Substitutions in a minibinder against a Methanospirillum PilT protein-like protein

The target was the PilT protein-like protein from Methanospirillum.

Target sequence: MKAFFDSNIFLYHLTGNYSLASEYIEKVEMGIIQGYINDIVYSEVILGFLRAQTQLSSKRIREKLPYISIDSDDLQDLFSIFINLPSHSGSYIFQIMNTYHLMPHDALIAASCKQYGLGKIVTNDSDFSRVDFLEIINPPIQES

Starting binder: VKADEEFYFKIMRVMAENKEKFDEIIRSDPRYGRALNAVLNAAFFGGEVEFDEEEYRFLQSFL

Modelled complex:
Amino acid sequence: MKAFFDSNIFLYHLTGNYSLASEYIEKVEMGIIQGYINDIVYSEVILGFLRAQTQLSSKRIREKLPYISIDSDDLQDLFSIFINLPSHSGSYIFQIMNTYHLMPHDALIAASCKQYGLGKIVTNDSDFSRVDFLEIINPPIQES
Amino acid sequence: VKADEEFYFKIMRVMAENKEKFDEIIRSDPRYGRALNAVLNAAFFGGEVEFDEEEYRFLQSFL
């Protein structure tokens, strides 16, 4: 199965929160799922992990950045099992935003999926439900 | 009720320290599971989350 992985799945896994998200990462490690990301996800995960580790706002991190150390080995190992798609989403972003009413970072994710023919996204973000060419794969969380 | 980022980080820390308890809540309670996920996303990415009084009381009970 081929699927794009949204940033929140990685952050649940990295922080030890919501163990069901880790099961999807494990399926990628086992070769059951071919996992895909792009540079948007890559960047969001790094910043989100810094926020979680330091418990600082992004503004505060920027101020303290020379004094913050990143344990890059674990992040690099985690990302190494995923296929990082090239950033060629620029031709689709405004169409995606106007059609599906997504914030720019989500629109870039959806545009990457469209450009590279990925029809499945692993995410807890319900905003992607508006995207008719994507099937949302949720970690098992109760639906209302 | 609106909360700040310090509140979100405190809840995230408590969740990580009590993983089995919060995994069970997320599995078994759609409302409070969503509230916990909303806190985690606010901690990871920033932003504001509005909670009703019951959700806020639930989250605050762990602090």

No affinity experiments back any of this; the structures and binding outcomes are all predictions.

Trial 1. Of the starting design and its F44S variant, the better predicted binder was the starting design, by far, so it stayed the parent sequence. In binder helix 3, F44 had rested against target L11, Y12 and T15, with a backbone hydrogen bond to target R51. The variant could not be placed reliably on the target. Serine was probably too small and polar to cover this largely nonpolar patch.

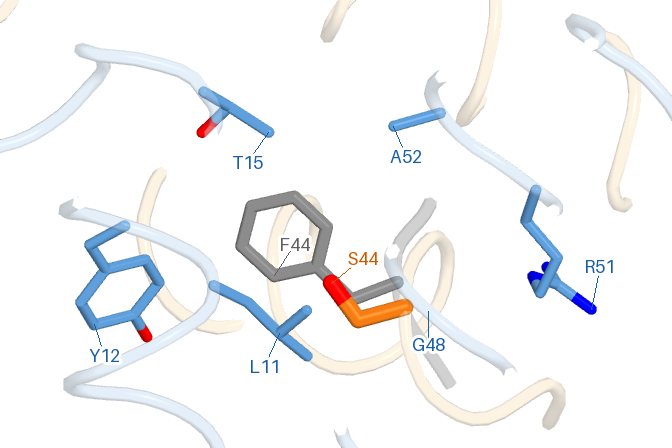
F44S, with the old side chain in gray, the new one in orange, and target residues including L11, Y12, T15 and R51 in blue. Only one of the repeated predictions is pictured each time, with dashes for its possible hydrogen bonds; the text counts only contacts that most of the models share.

Trial 2. The K19S, R34E, F44K variant was predicted to bind far less strongly and was dropped. Binder K19 had touched target G16, and binder R34 target E143 and S144, but no dependable binding mode emerged afterward. Burying a lysine charge at position 44 was a plausible cause, though the other substitutions may have contributed.

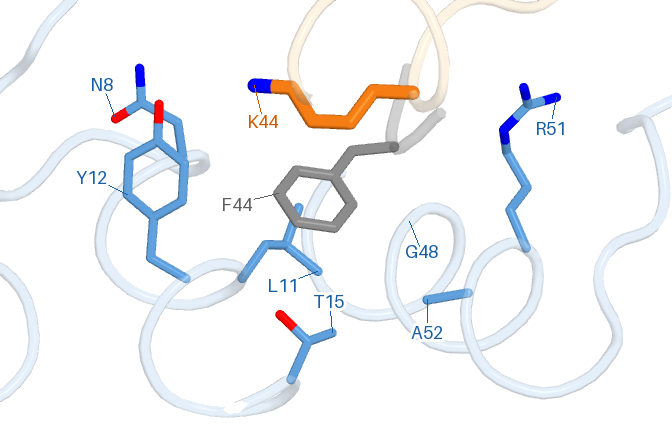
F44K, laid onto the earlier design's pose, beside target L11, Y12, T15 and R51.

Trial 3. M12Q greatly strengthened predicted binding and entered the parent sequence. The methionine in helix 1 had leaned on target A52. Glutamine instead lay against target N17 and hydrogen-bonded to it and to target Q55, suggesting that an amide suited these polar neighbours better. Binder R13 also gained contact with target Q55, and binder F44 with target N17.

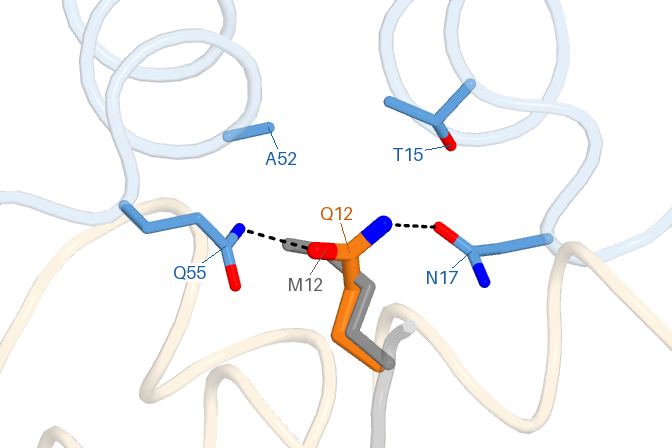
M12Q with target T15, N17, A52 and Q55.

Trial 4. The model suggested that F9Y left affinity far lower than before, so F9 stayed. This helix 1 ring had packed against target R51, Q55 and L56. Tyrosine added hydrogen bonds to those residues and target S57, but no longer packed against R51, and binder R13 lost a hydrogen bond to target Q55. The hydroxyl may have pulled the ring out of a better seat.

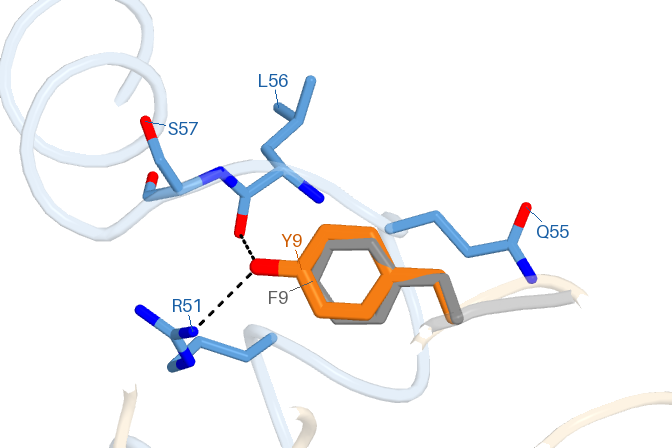
F9Y with target R51, Q55, L56 and S57.

Trial 5. Per the model, binding after I11M moved neither clearly up nor down, and the parent sequence was kept. Neither side chain at this helix 1 position made lasting contact with the target, which probably explained why the hydrophobic swap mattered so little.

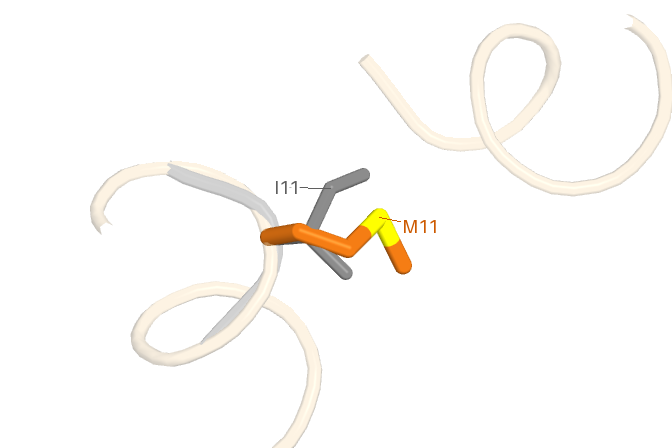
I11M, with no target residue close enough to draw.

Trial 6. D23E, I26Y and F45K together were expected to weaken the complex and were not kept. In helix 2, position 23 still hydrogen-bonded to target S19, and position 26 still touched target Y18. In helix 3, F45K traded packing against target S7, N8 and L11 for a hydrogen bond to S7 and a salt bridge to target E44. These may not have repaid the lost ring, although binder N37 also lost its bond to target Y12.

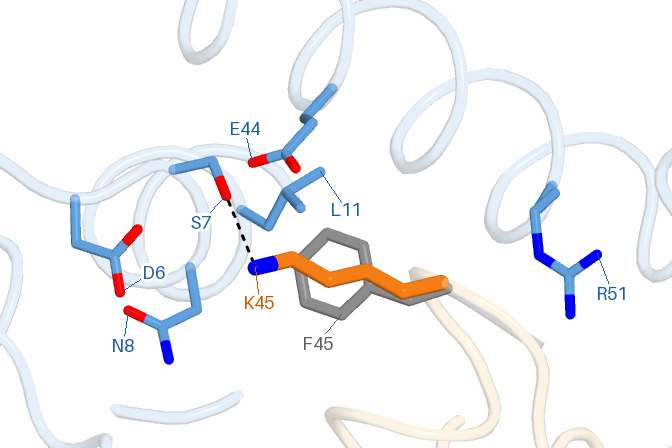
F45K with target S7, N8, L11 and E44.

Trial 7. Between the parent sequence and the K19R, N37F variant, the better predicted binder was the variant, which became the new parent. Binder K19 had only grazed the target, whereas arginine hydrogen-bonded to target S19. In helix 3, N37F exchanged a hydrogen bond to target Y12 for packing against target Y12, Y18 and N124, while binder N41 picked up a bond to Y12. A ring plausibly suited those tyrosines, but either substitution could have driven the gain.

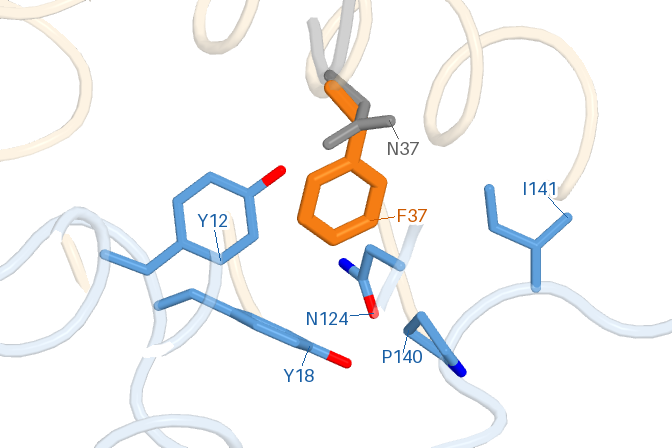
N37F with target Y12, Y18 and N124.

Trial 8. The R13L, A16V, P30S variant was computed to bind much less strongly and was discarded. In helix 1, L13 still touched target Q55, and V16 met target N17 more fully than alanine had. Binder position 30 remained marginal. The contacts did not explain so large a loss.

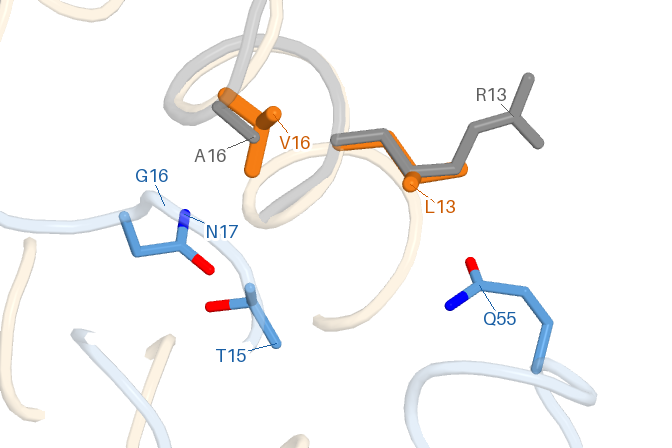
A16V and R13L with target T15, G16, N17 and Q55.

Trial 9. D23A weakened modelled binding, so the aspartate stayed. From helix 2 it had hydrogen-bonded to both the backbone and side chain of target S19. Alanine made no lasting contact, and binder R19 lost its own bond to that serine. The carboxylate therefore seemed to hold a small polar network together.

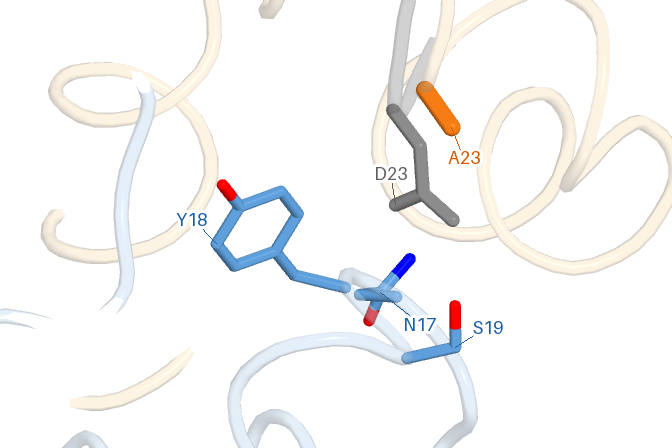
D23A with target N17, Y18 and S19.

Trial 10. The model suggested that F9W, R19Q and F45P left affinity far lower, and none was kept. The original residues had engaged the target at R51/Q55/L56, S19 and S7/N8/L11, respectively; the variant had no trustworthy placement. Tryptophan might have been too bulky, or proline might have distorted the end of helix 3 while removing a ring, but the effects could not be separated.

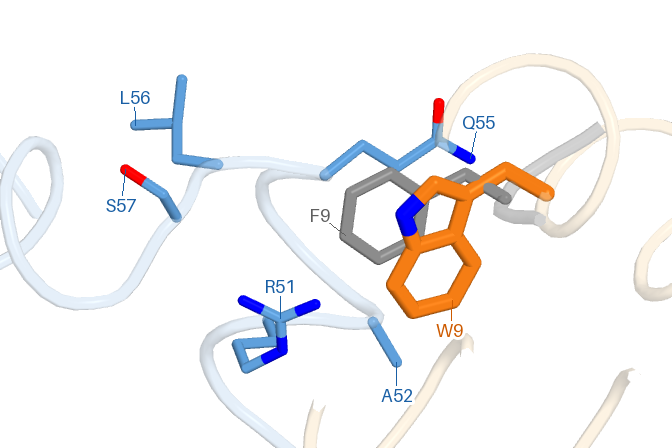
F9W with target R51, Q55 and L56.

Trial 11. After A3S, N41D and F44L, computed binding moved upward, and all three joined the parent sequence. Binder position 3, in a loop, had no stable target contact either way, and D41 kept the hydrogen bond to target Y12. Binder L44 gave up target T15 and A52 but retained packing against L11 and Y12 and the backbone bond to R51. Binder Q12 regained a bond to target Q55 that it had lost in trial 7. Unlike serine or lysine, leucine apparently supplied enough hydrophobic cover, though its share of the gain was unknown.

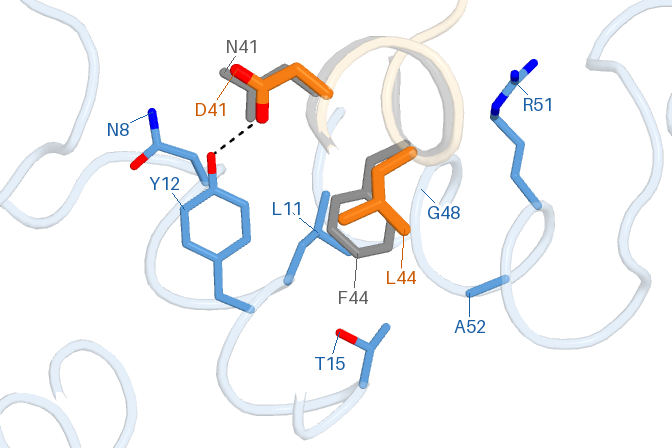
F44L and N41D with target L11, Y12, T15 and R51.

Trial 12. E5D, R19N and L44F were expected to weaken the complex, so the parent sequence stood. In helix 1, the shorter D5 kept the salt bridge to target R51 but lost target S57. Binder N19 lacked arginine's hydrogen bond to target S19, and binder Q12 and R13 lost theirs to target Q55. Phenylalanine recovered target T15 and A52, which did not rescue the combination.

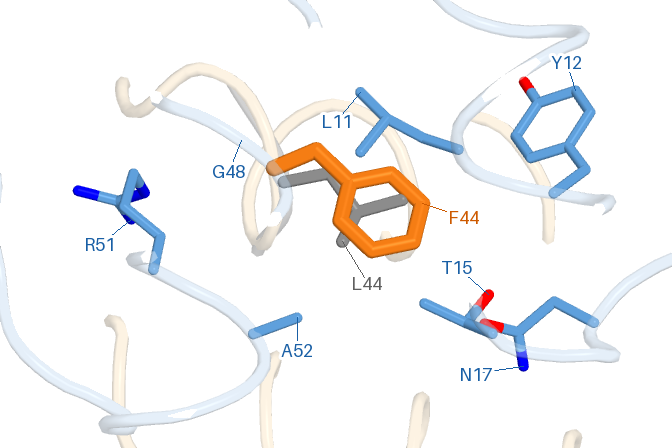
L44F with target L11, Y12, T15 and A52.

Trial 13. Of the parent sequence and the A16K, R19N variant, the better predicted binder was the parent, which was retained. Lysine at binder position 16 merely brushed target T15, G16 and N17, as alanine had. Asparagine lost arginine's packing against target N17 and S19 and its bond to S19. As in trial 12, insufficient reach at binder position 19 was a reasonable suspect, though never isolated.

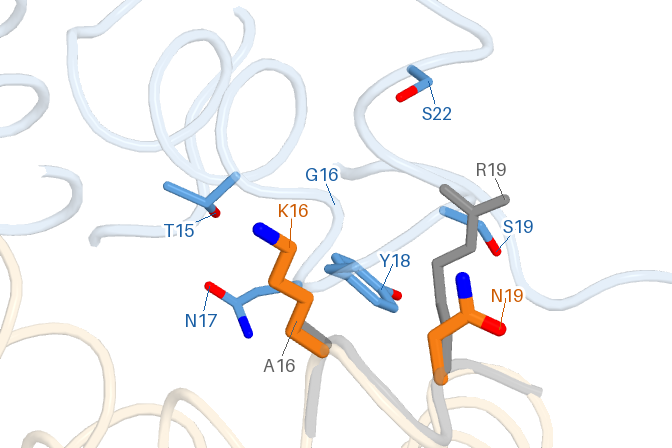
R19N and A16K with target T15, G16, N17 and S19.

Trial 14. The A16E, F37Y, L40I variant was predicted to bind far less strongly and was set aside. Binder A16 had been peripheral, while F37 had nestled against target Y12, Y18 and N124, and binder L40 against target Y12 and N17. No reliable complex emerged. An added hydroxyl or a β-branched side chain could have upset helix 3's fit around Y12, and the new charge could also have hurt.

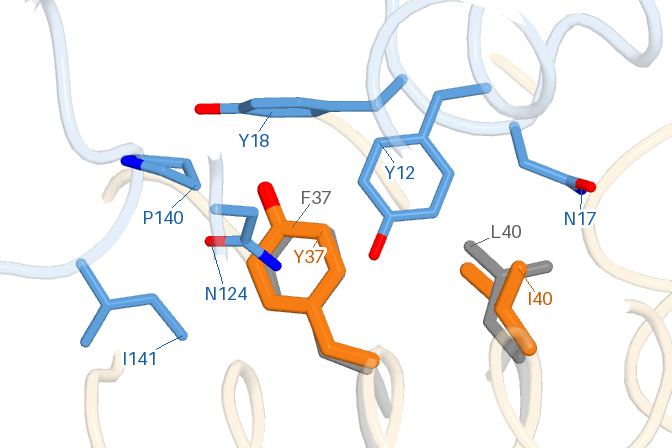
F37Y and L40I with target Y12, N17, Y18 and N124.

Trial 15. F9H with G46Q sharply weakened predicted binding, and neither was kept. Histidine still met target R51 and Q55 but lost L56. In a binder loop, Q46 formed hydrogen bonds to target R51 and S58, where glycine had hardly made contact. As with F9Y, a more polar ring may have been costly, although losing glycine's flexibility was another possibility.

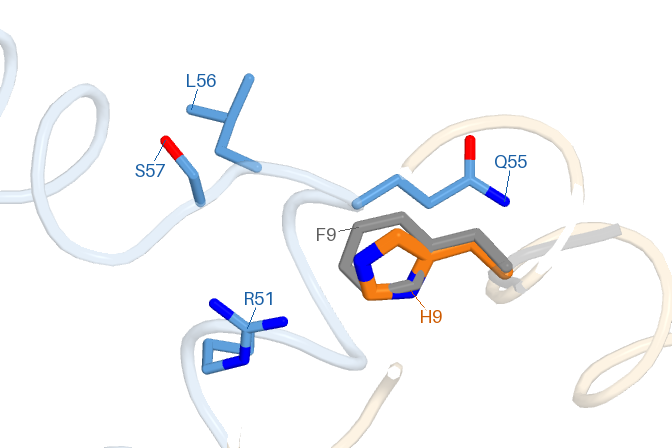
F9H with target R51, Q55, L56 and S57.

Trial 16. The model suggested that R13E, M15A and R34K left affinity lower than before, and the parent sequence stayed. In helix 1, E13 hydrogen-bonded to target Q55 without arginine's packing, and position 15 still only skimmed target N17. In helix 3, K34 gained a salt bridge to target E143. However, binder Q12 lost its bond to target Q55 and binder L40 its contact with target Y12, which perhaps outweighed the new charge pair.

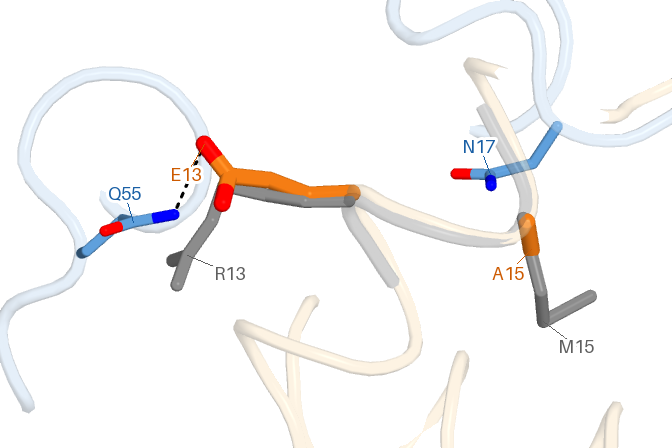
R13E and M15A with target N17 and Q55.

The best design overall came from trial 11. It carried A3S, M12Q, K19R, N37F, N41D and F44L, and was predicted to bind far better than the start, with a confidently modelled interface.

Final binder: VKSDEEFYFKIQRVMAENREKFDEIIRSDPRYGRALFAVLDAALFGGEVEFDEEEYRFLQSFL

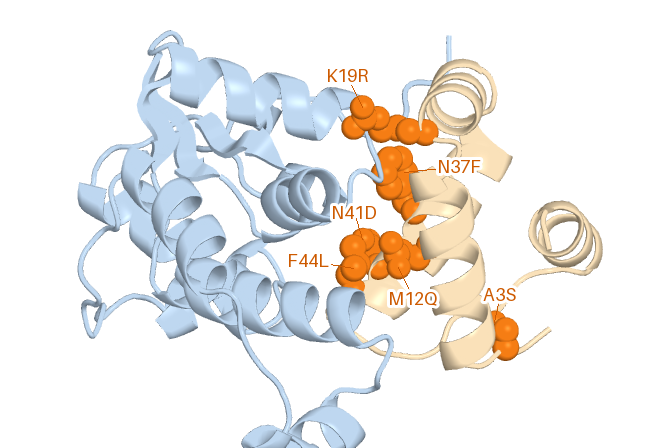
The whole final complex, with the target in pale blue, the binder in pale orange and the side chains that differ from the start as orange spheres.

For this target, the predictions favored a hydrophobic face on binder helix 3, with F37, L40, L44 and F45 covering the area around target L11, Y12 and Y18. Binder position 44 accepted leucine or phenylalanine. In helix 1, they favored phenylalanine at position 9 against target R51, Q55 and L56, with binder E5 paired to R51 nearby.

Around that packing, they favored polar side chains able to reach their partners: binder Q12 to target N17 and Q55, binder R13 to target Q55, binder R19 and D23 to target S19, and binder D41 to target Y12. Single substitutions supported the preferences at binder positions 9, 12, 23 and 44; the rest came from combined changes and were less certain.

The predictions argued against small or charged residues at binder position 44, polar rings at 9, and shortened side chains at 19 or 23. They also disfavored trading aromatic packing for extra hydrogen bonds or salt bridges, as the variants with F9Y, F9H and F45K did.